Designing a minibinder against the bacterial ribonuclease VapC

Target, ribonuclease VapC: MLAIDTNLIVRYLTGDHPQQSQRARVLIDGQPVFVAKTVMLEVEWVLRSAYEHDPADVRRALRAFAGLPSVTIEDGSVVAAALDLAERGMDFADALHLCTSAHCEGFASFDRRFVTTAKAAGYQHVREA

Starting binder: QNNPYFEYSKEGIFILQEILIEKIVELLKEIGIDIDPEELKEYLKNKIDALDFYKELKRILYQ

Predicted complex (target, then binder):
């Protein structure tokens, strides 16, 4: 299984680079590939910031990418849960941090909106620091 | 490959490419160029970096 970086995924999804987008599609469609949680996090940020895509469109693209038969996401259930939280208004990075720490007794944050959103979504172990 | 958490969608794979093309079409329209999104997509295919083109067009229009 080949691990792939952020830019391969960005080129795959955007189709915006003359050579690299086609090469990314051949590579990712042609063999089993592995995507780390941190790479998914970076892809989301790049597509939303550098490409100025609406977060909802970015999430739809990420779900479709993760659903490709050749793609394996590290801790796929955690990433899926984070995307579900982000659809409810939570920043994706915050959602991923929260979902990846579900084994912990609590999650502390200075961000009151994050705490309120997390509790409303059923994550009661989140608390204001 | 069994993946119970994510569902493949052709529309989802191509949505960001289509959106970038639509953004370029809208900017070109602001300077009087009216082009069909599919024609623009085919014209740009394998010729230039579409993100760089979009950013440069924005810079020219909004400087």
């Amino acid at each position: 299984m080949l691990a792939i970086d952020t830019n391969l995924i960005v080129r795959y999804l955007t189709g915006d680079h003359p050579q690299q987008s086609q090469r990314a599609r051949v590579l990712i469609d042609g063999q089993p590939v592995f995507v780390a949680k941190t790479v998914m996090l970076e892809v989301e940020w790049v597509l939303r910031s550098a490409y100025e895509h609406d977060p909802a469109d970015v999430r739809r693209a990420l779900r479709a990418f993760a659903g490709l038969p050749s793609v394996t996401i590290e801790d796929g259930s955690v990433v899926a849960a984070a995307l579900d939280l982000a659809e409810r208004g939570m920043d994706f990075a915050d959602a991923l941090h929260l979902c990846t720490s579900a084994h912990c007794e609590g999650f502390a944050s200075f961000d009151r909106r994050f705490v309120t959103t997390a509790k409303a979504a059923g994550y009661q172990h989140v608390r204001e620091a | 490959q069994n993946n119970p958490y994510f569902e493949y969608s052709k529309e989802g794979i191509f949505i960001l490419q289509e959106i970038l093309i639509e953004k370029i079409v809208e900017l070109l329209k602001e300077i009087g160029i009216d082009i069909d999104p599919e024609e623009l997509k085919e014209y740009l295919k394998n010729k230039i970096d579409a993100l760089d083109f979009y950013k440069e067009l924005k810079r020219i229009l909004y400087q």

All structures and binding effects described here are computed predictions, not measurements.

1. What does p.Tyr5Asn do in the binder's opening loop? Predicted binding hardly changes, so the starting sequence remains the working design. Tyr5 lies against target Gly76 and Ser77, whereas asparagine touches Ser77 and Ala80 and hydrogen-bonds to the Ser77 backbone. The new contacts may roughly repay the loss of the ring.

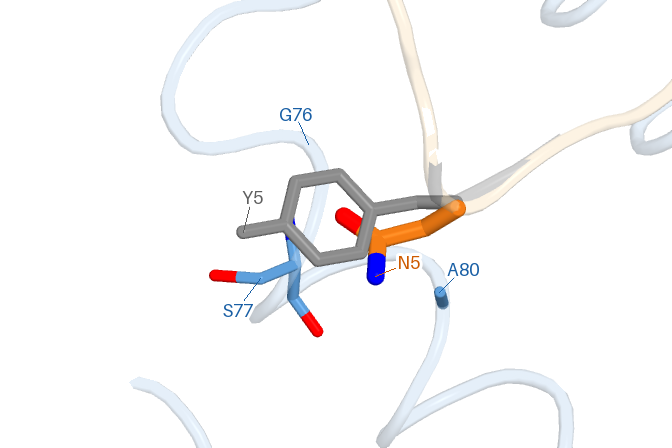
The p.Tyr5Asn swap, with the old side chain gray, the new one orange, and target Gly76, Ser77 and Ala80 blue. Here and below, any dashes link polar atoms that lie close in one sampled model; the text counts only contacts that most of the models share.

2. How do p.Lys47Arg and p.Ile48Pro fare together in the loop before binder helix 3? The mutant comes out about level in the prediction and is set aside. Both positions only graze the target around Pro18, before and after, which may explain their tolerance.

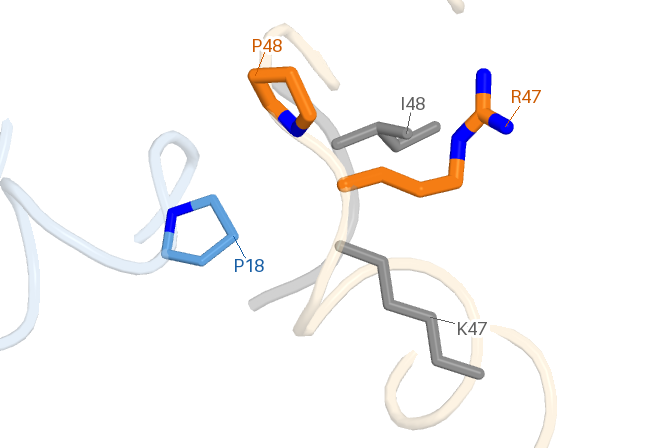
The p.Lys47Arg and p.Ile48Pro swaps beside target Pro18.

3. What follows from pairing p.Ile15Leu in helix 1 with p.Leu51Asn in helix 3? The modelled interaction gets stronger, and both swaps enter the working design. Binder Leu15 keeps contact with target Asp57 and Arg60 but leaves Ala61, while binder Asn51 rests against target Tyr51 as leucine did. Binder Asp49 also gains a salt bridge to target Arg11. Neither swap can be credited alone.

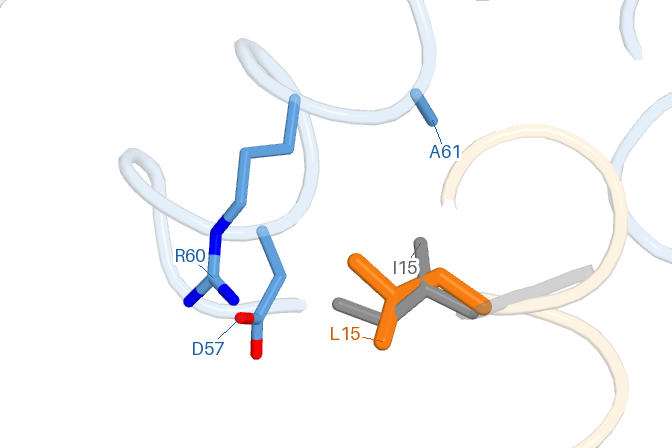
The p.Ile15Leu swap with target Asp57, Arg60 and Ala61.

4. What if p.Ile13Glu in helix 1 accompanies the reversal p.Asn51Leu? This mutant is predicted to bind more weakly and is dropped. Binder Ile13 occupies a hydrophobic patch formed by target Tyr12, Ala64, Phe65 and Leu68. Glutamate hydrogen-bonds to Tyr12 and pairs with target Arg25, but abandons the rest of the patch and approaches the target's negative Asp29. Binder Leu51 still meets target Tyr51, while binder Asp49 loses its salt bridge. Lost hydrophobic contact is a plausible cause, though either swap may contribute.

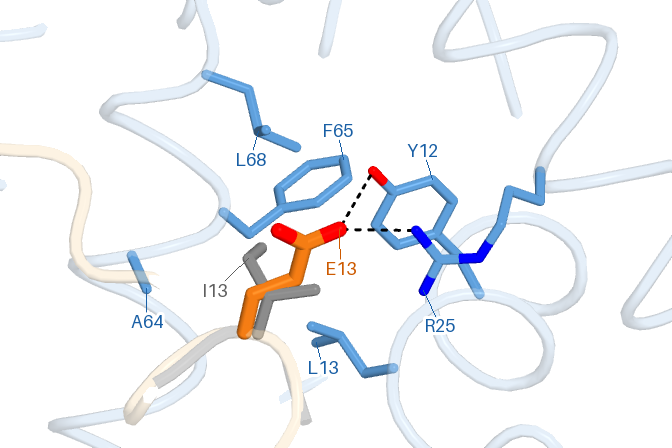
The p.Ile13Glu swap with target Tyr12, Arg25, Ala64, Phe65 and Leu68.

5. How does the opening loop respond to p.Ser9Ala? The swap is expected to reduce affinity sharply, so serine stays. Ser9 only brushes target Ala64, yet the mutant cannot be placed reliably on the target. The contacts do not explain this; perhaps the serine hydroxyl helps shape the loop.

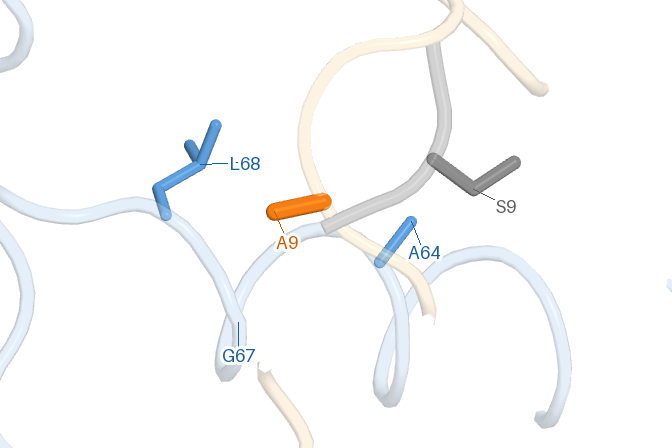
The p.Ser9Ala swap near target Ala64, Gly67 and Leu68.

6. What happens with p.Leu16Gln in helix 1 plus p.Asn51Asp? The pair falls far behind in the prediction and is discarded. Binder Leu16 nestles among target Leu47, His53, Asp57 and Ala61, and binder Asn51 touches target Tyr51, but the mutant has no dependable bound arrangement. Burying a polar amide at 16 could be costly, as could adding charge at 51.

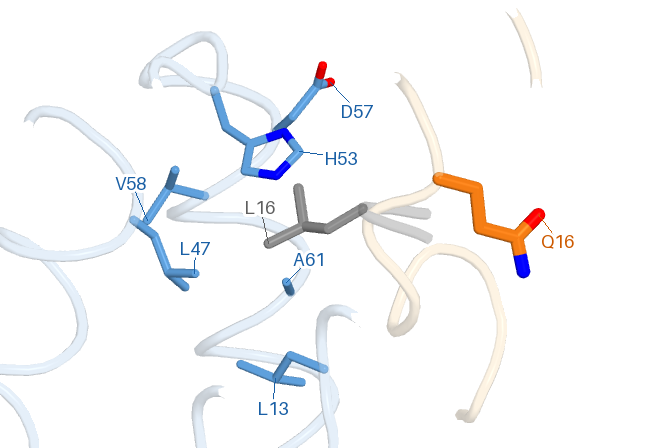
The p.Leu16Gln swap among target Leu47, His53, Asp57 and Ala61.

7. Does p.Gln1Leu, at the binder's very tip, make a difference? Expected affinity is about the same, and the working design keeps glutamine. Its hydrogen bond to the backbone of target Pro69 disappears and leucine finds no lasting partner, suggesting that this terminal contact is worth little.

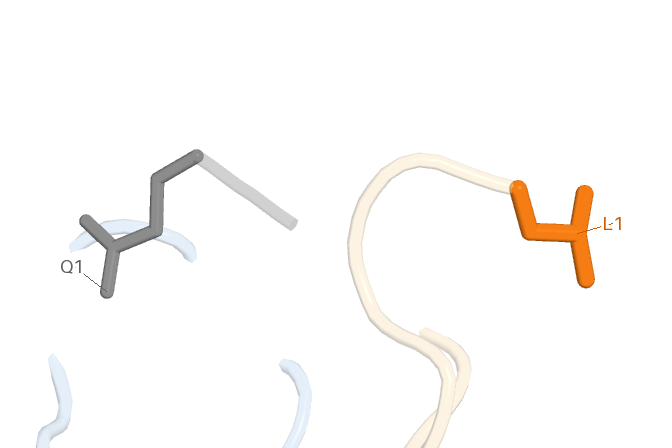
The p.Gln1Leu swap, with the old binder laid onto the new pose and no target residue near enough to draw.

8. What is the effect of p.Gln17Glu in helix 1? It is predicted to stabilize the complex and is carried forward. Glutamate preserves glutamine's contacts with target Thr14 and Gly15 and adds a salt bridge to target Arg25. The likely benefit is a complementary charge delivered with almost no change in shape.

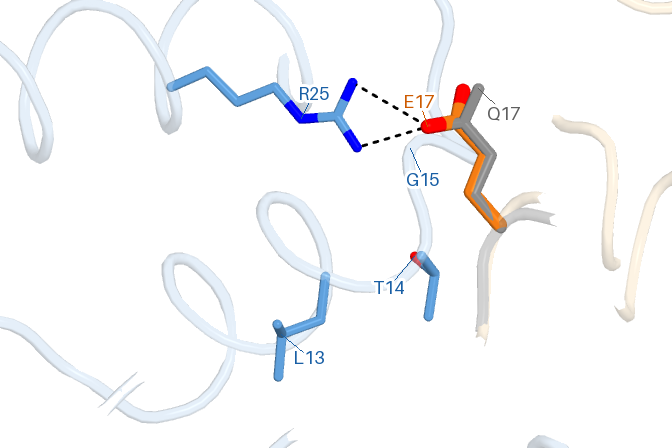
The p.Gln17Glu swap with target Thr14, Gly15 and Arg25.

9. Where do the opening-loop swaps p.Tyr5Thr and p.Ser9Val lead? The modelled interaction gets much weaker, and neither is kept. Tyr5 had met target Gly76 and Ser77, with Ser9 skimming Ala64, but now no trustworthy pose emerges. The result echoes p.Ser9Ala and fits a need for serine, although threonine may share responsibility.

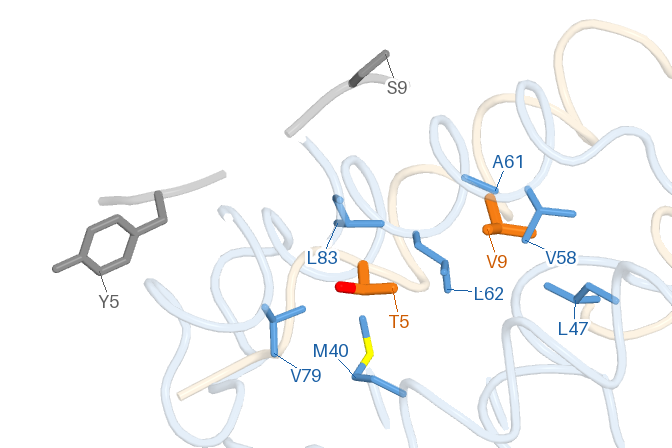
The p.Tyr5Thr and p.Ser9Val mutant laid onto the earlier design's pose, with target residues including Leu47, Ala61, Val79 and Leu83.

10. What about p.Leu16Tyr together with p.Lys55Ile in helix 3? They are predicted to destabilize the complex greatly and are rejected. No reliable pose remains to show the new contacts. Tyrosine may be too bulky for leucine's niche by target Leu47 and Ala61, and an isoleucine side chain cannot reproduce binder Lys55's hydrogen bond to the target Ala50 backbone. Either could matter.

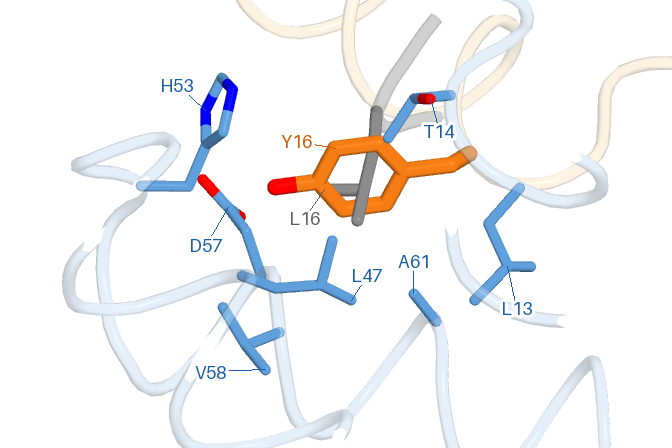
The p.Leu16Tyr swap among target Leu47, His53, Asp57 and Ala61.

11. How does a mutant carrying p.Tyr5Leu and p.Asn51Val compare? It is predicted to bind far more weakly, leaving the working design unchanged. Binder Leu5 touches target Ser77 but loses Gly76, and binder Asn3 loses its hydrogen bond to the target Ala66 backbone. Binder Val51 retains asparagine's contacts with target Asp16 and Tyr51. These modest shifts do not readily explain so large an effect.

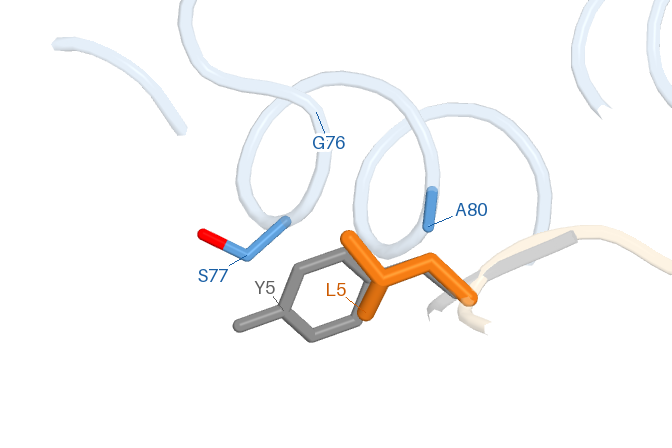
The p.Tyr5Leu swap beside target Gly76, Ser77 and Ala80.

12. What does p.Phe6Asp bring to the opening loop? The mutant comes out behind in the prediction, so phenylalanine stays. Its ring covers target Ala66, Gly76, Val79, Ala80 and Leu83, a nonpolar surface where aspartate finds no stable hold. The loop rearranges, bringing binder Pro4 against target Ala80 and binder Tyr5 against target Ala66, apparently without making up for the ring.

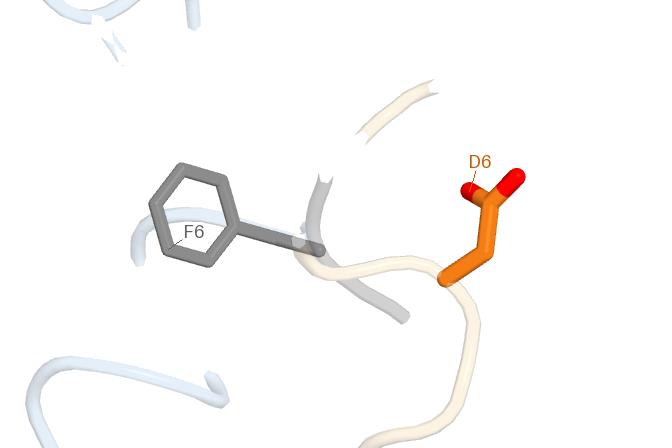
The p.Phe6Asp swap, with the old binder laid onto the new pose and no target residue within drawing range.

13. What comes of p.Asp49Asn, just before helix 3? It is expected to enhance affinity and joins the working design. Aspartate formed a salt bridge with target Arg11 but sat close to the target's negative Asp16. Neutral asparagine gives up the bridge and settles against Asp16. Relief from repulsion seems to outweigh the lost attraction.

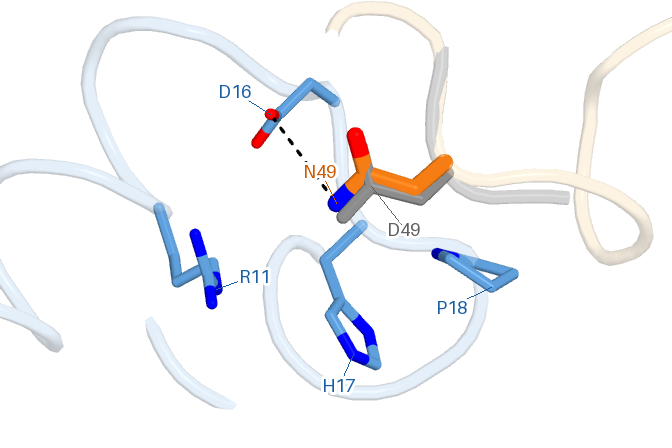
The p.Asp49Asn swap with target Arg11, Asp16, His17 and Pro18.

14. How do p.Lys23Arg and p.Glu30Ile play out in helix 1? The mutant is predicted to bind more tightly, and both swaps are kept. Lysine hydrogen-bonded to the backbone of target Glu52, while arginine's broader head also reaches that of target Tyr51. Binder residue 30 has no persistent target contact in either form, and binder Asn3 loses its bond to target Ala66. Arginine offers the more visible explanation, but its effect is not isolated.

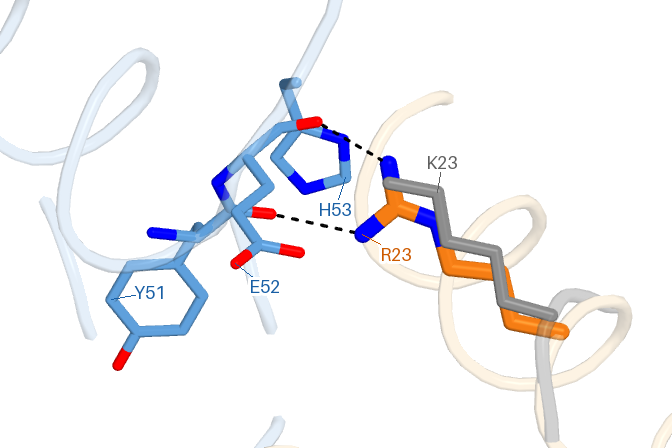
The p.Lys23Arg swap with target Tyr51, Glu52 and His53.

15. What results from combining p.Lys47Trp with p.Asn51Tyr? The modelled interaction gets far weaker, and the pair is dropped. Tryptophan, like lysine, merely grazes target Pro18. The new tyrosine keeps asparagine's contacts with target Asp16, Ala50 and Tyr51, now also pressing against Ala50. However, hydrogen bonds from binder Asn49 to target Asp16 and from binder Lys55 to target Ala50 vanish. The larger ring may displace its neighbours, though tryptophan's part is unknown.

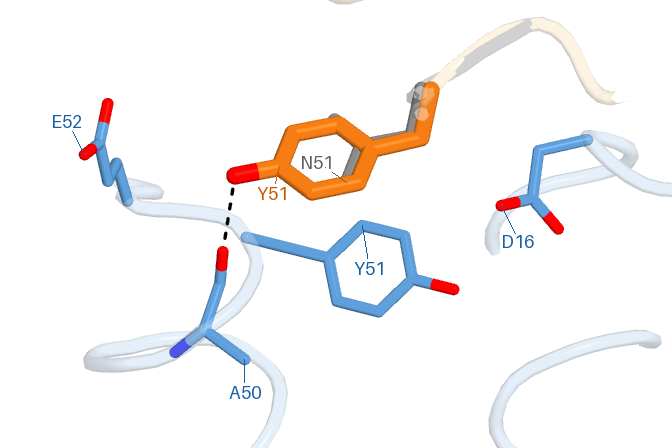
The binder's p.Asn51Tyr swap with target Asp16, Ala50, Tyr51 and Glu52.

16. What does p.Ile13Val change in helix 1? Predicted affinity holds roughly steady, and isoleucine is retained. Valine loses target Phe65 but still reaches Tyr12, Ala64 and Leu68, while binder Asn3 regains its bond to target Ala66. The patch appears to accept a slightly smaller hydrophobic side chain.

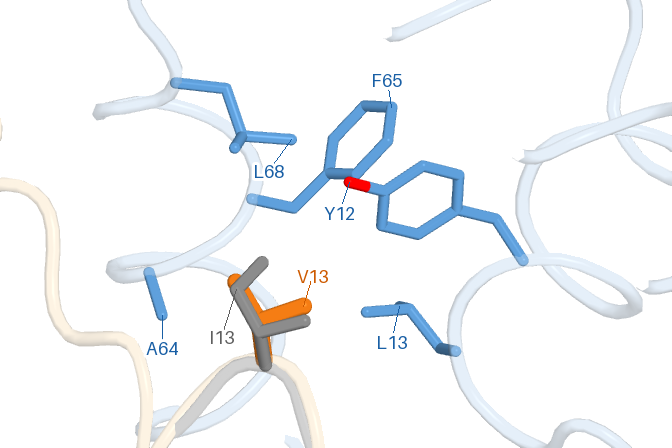
The p.Ile13Val swap with target Tyr12, Ala64, Phe65 and Leu68.

The best design overall is mutant 14, which comes out far ahead of the start in the prediction and has a confidently modelled interface. It carries p.Ile15Leu, p.Gln17Glu, p.Lys23Arg, p.Glu30Ile, p.Asp49Asn and p.Leu51Asn.

Final binder: QNNPYFEYSKEGIFLLEEILIERIVELLKIIGIDIDPEELKEYLKNKINANDFYKELKRILYQ

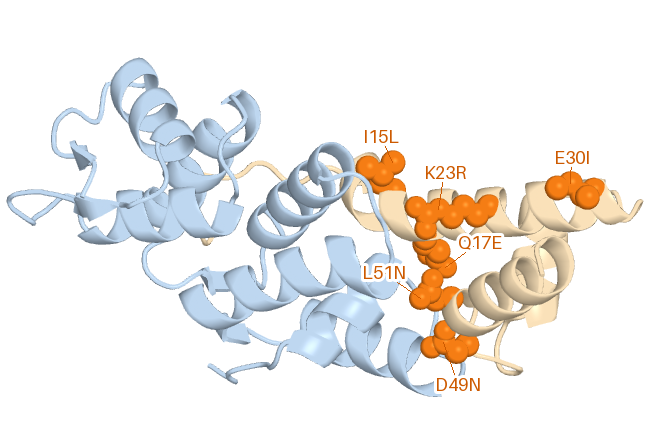
The whole final complex, with the target pale blue, the binder pale orange and side chains that differ from the start as orange spheres.

What does VapC want from a binder? The predictions favor hydrophobic side chains on its nonpolar patches: binder Phe6 against target Val79, Ala80 and Leu83, and isoleucine or valine at binder position 13 against target Tyr12, Ala64 and Leu68. Binder Leu16, by target Leu47 and Ala61, probably belongs with them, although it is only replaced in paired swaps.

Around these anchors, the predictions favor matched polar groups: binder Glu17 opposite target Arg25, and neutral binder Asn49 beside target Asp16. Binder Arg23, Asn51 and Lys55 hydrogen-bond to the target backbone from Ala50 to Glu52, though support for them, as for binder Leu15, comes from paired swaps. Binder Ser9 is worth preserving despite its slight contact.

On the binder, the predictions argue against aspartate at 6 or 49 and alanine at 9. Less certainly, they also argue against glutamate at 13, polar or bulky replacements at 16, and exchanging Asn51 for an acidic, hydrophobic or aromatic side chain.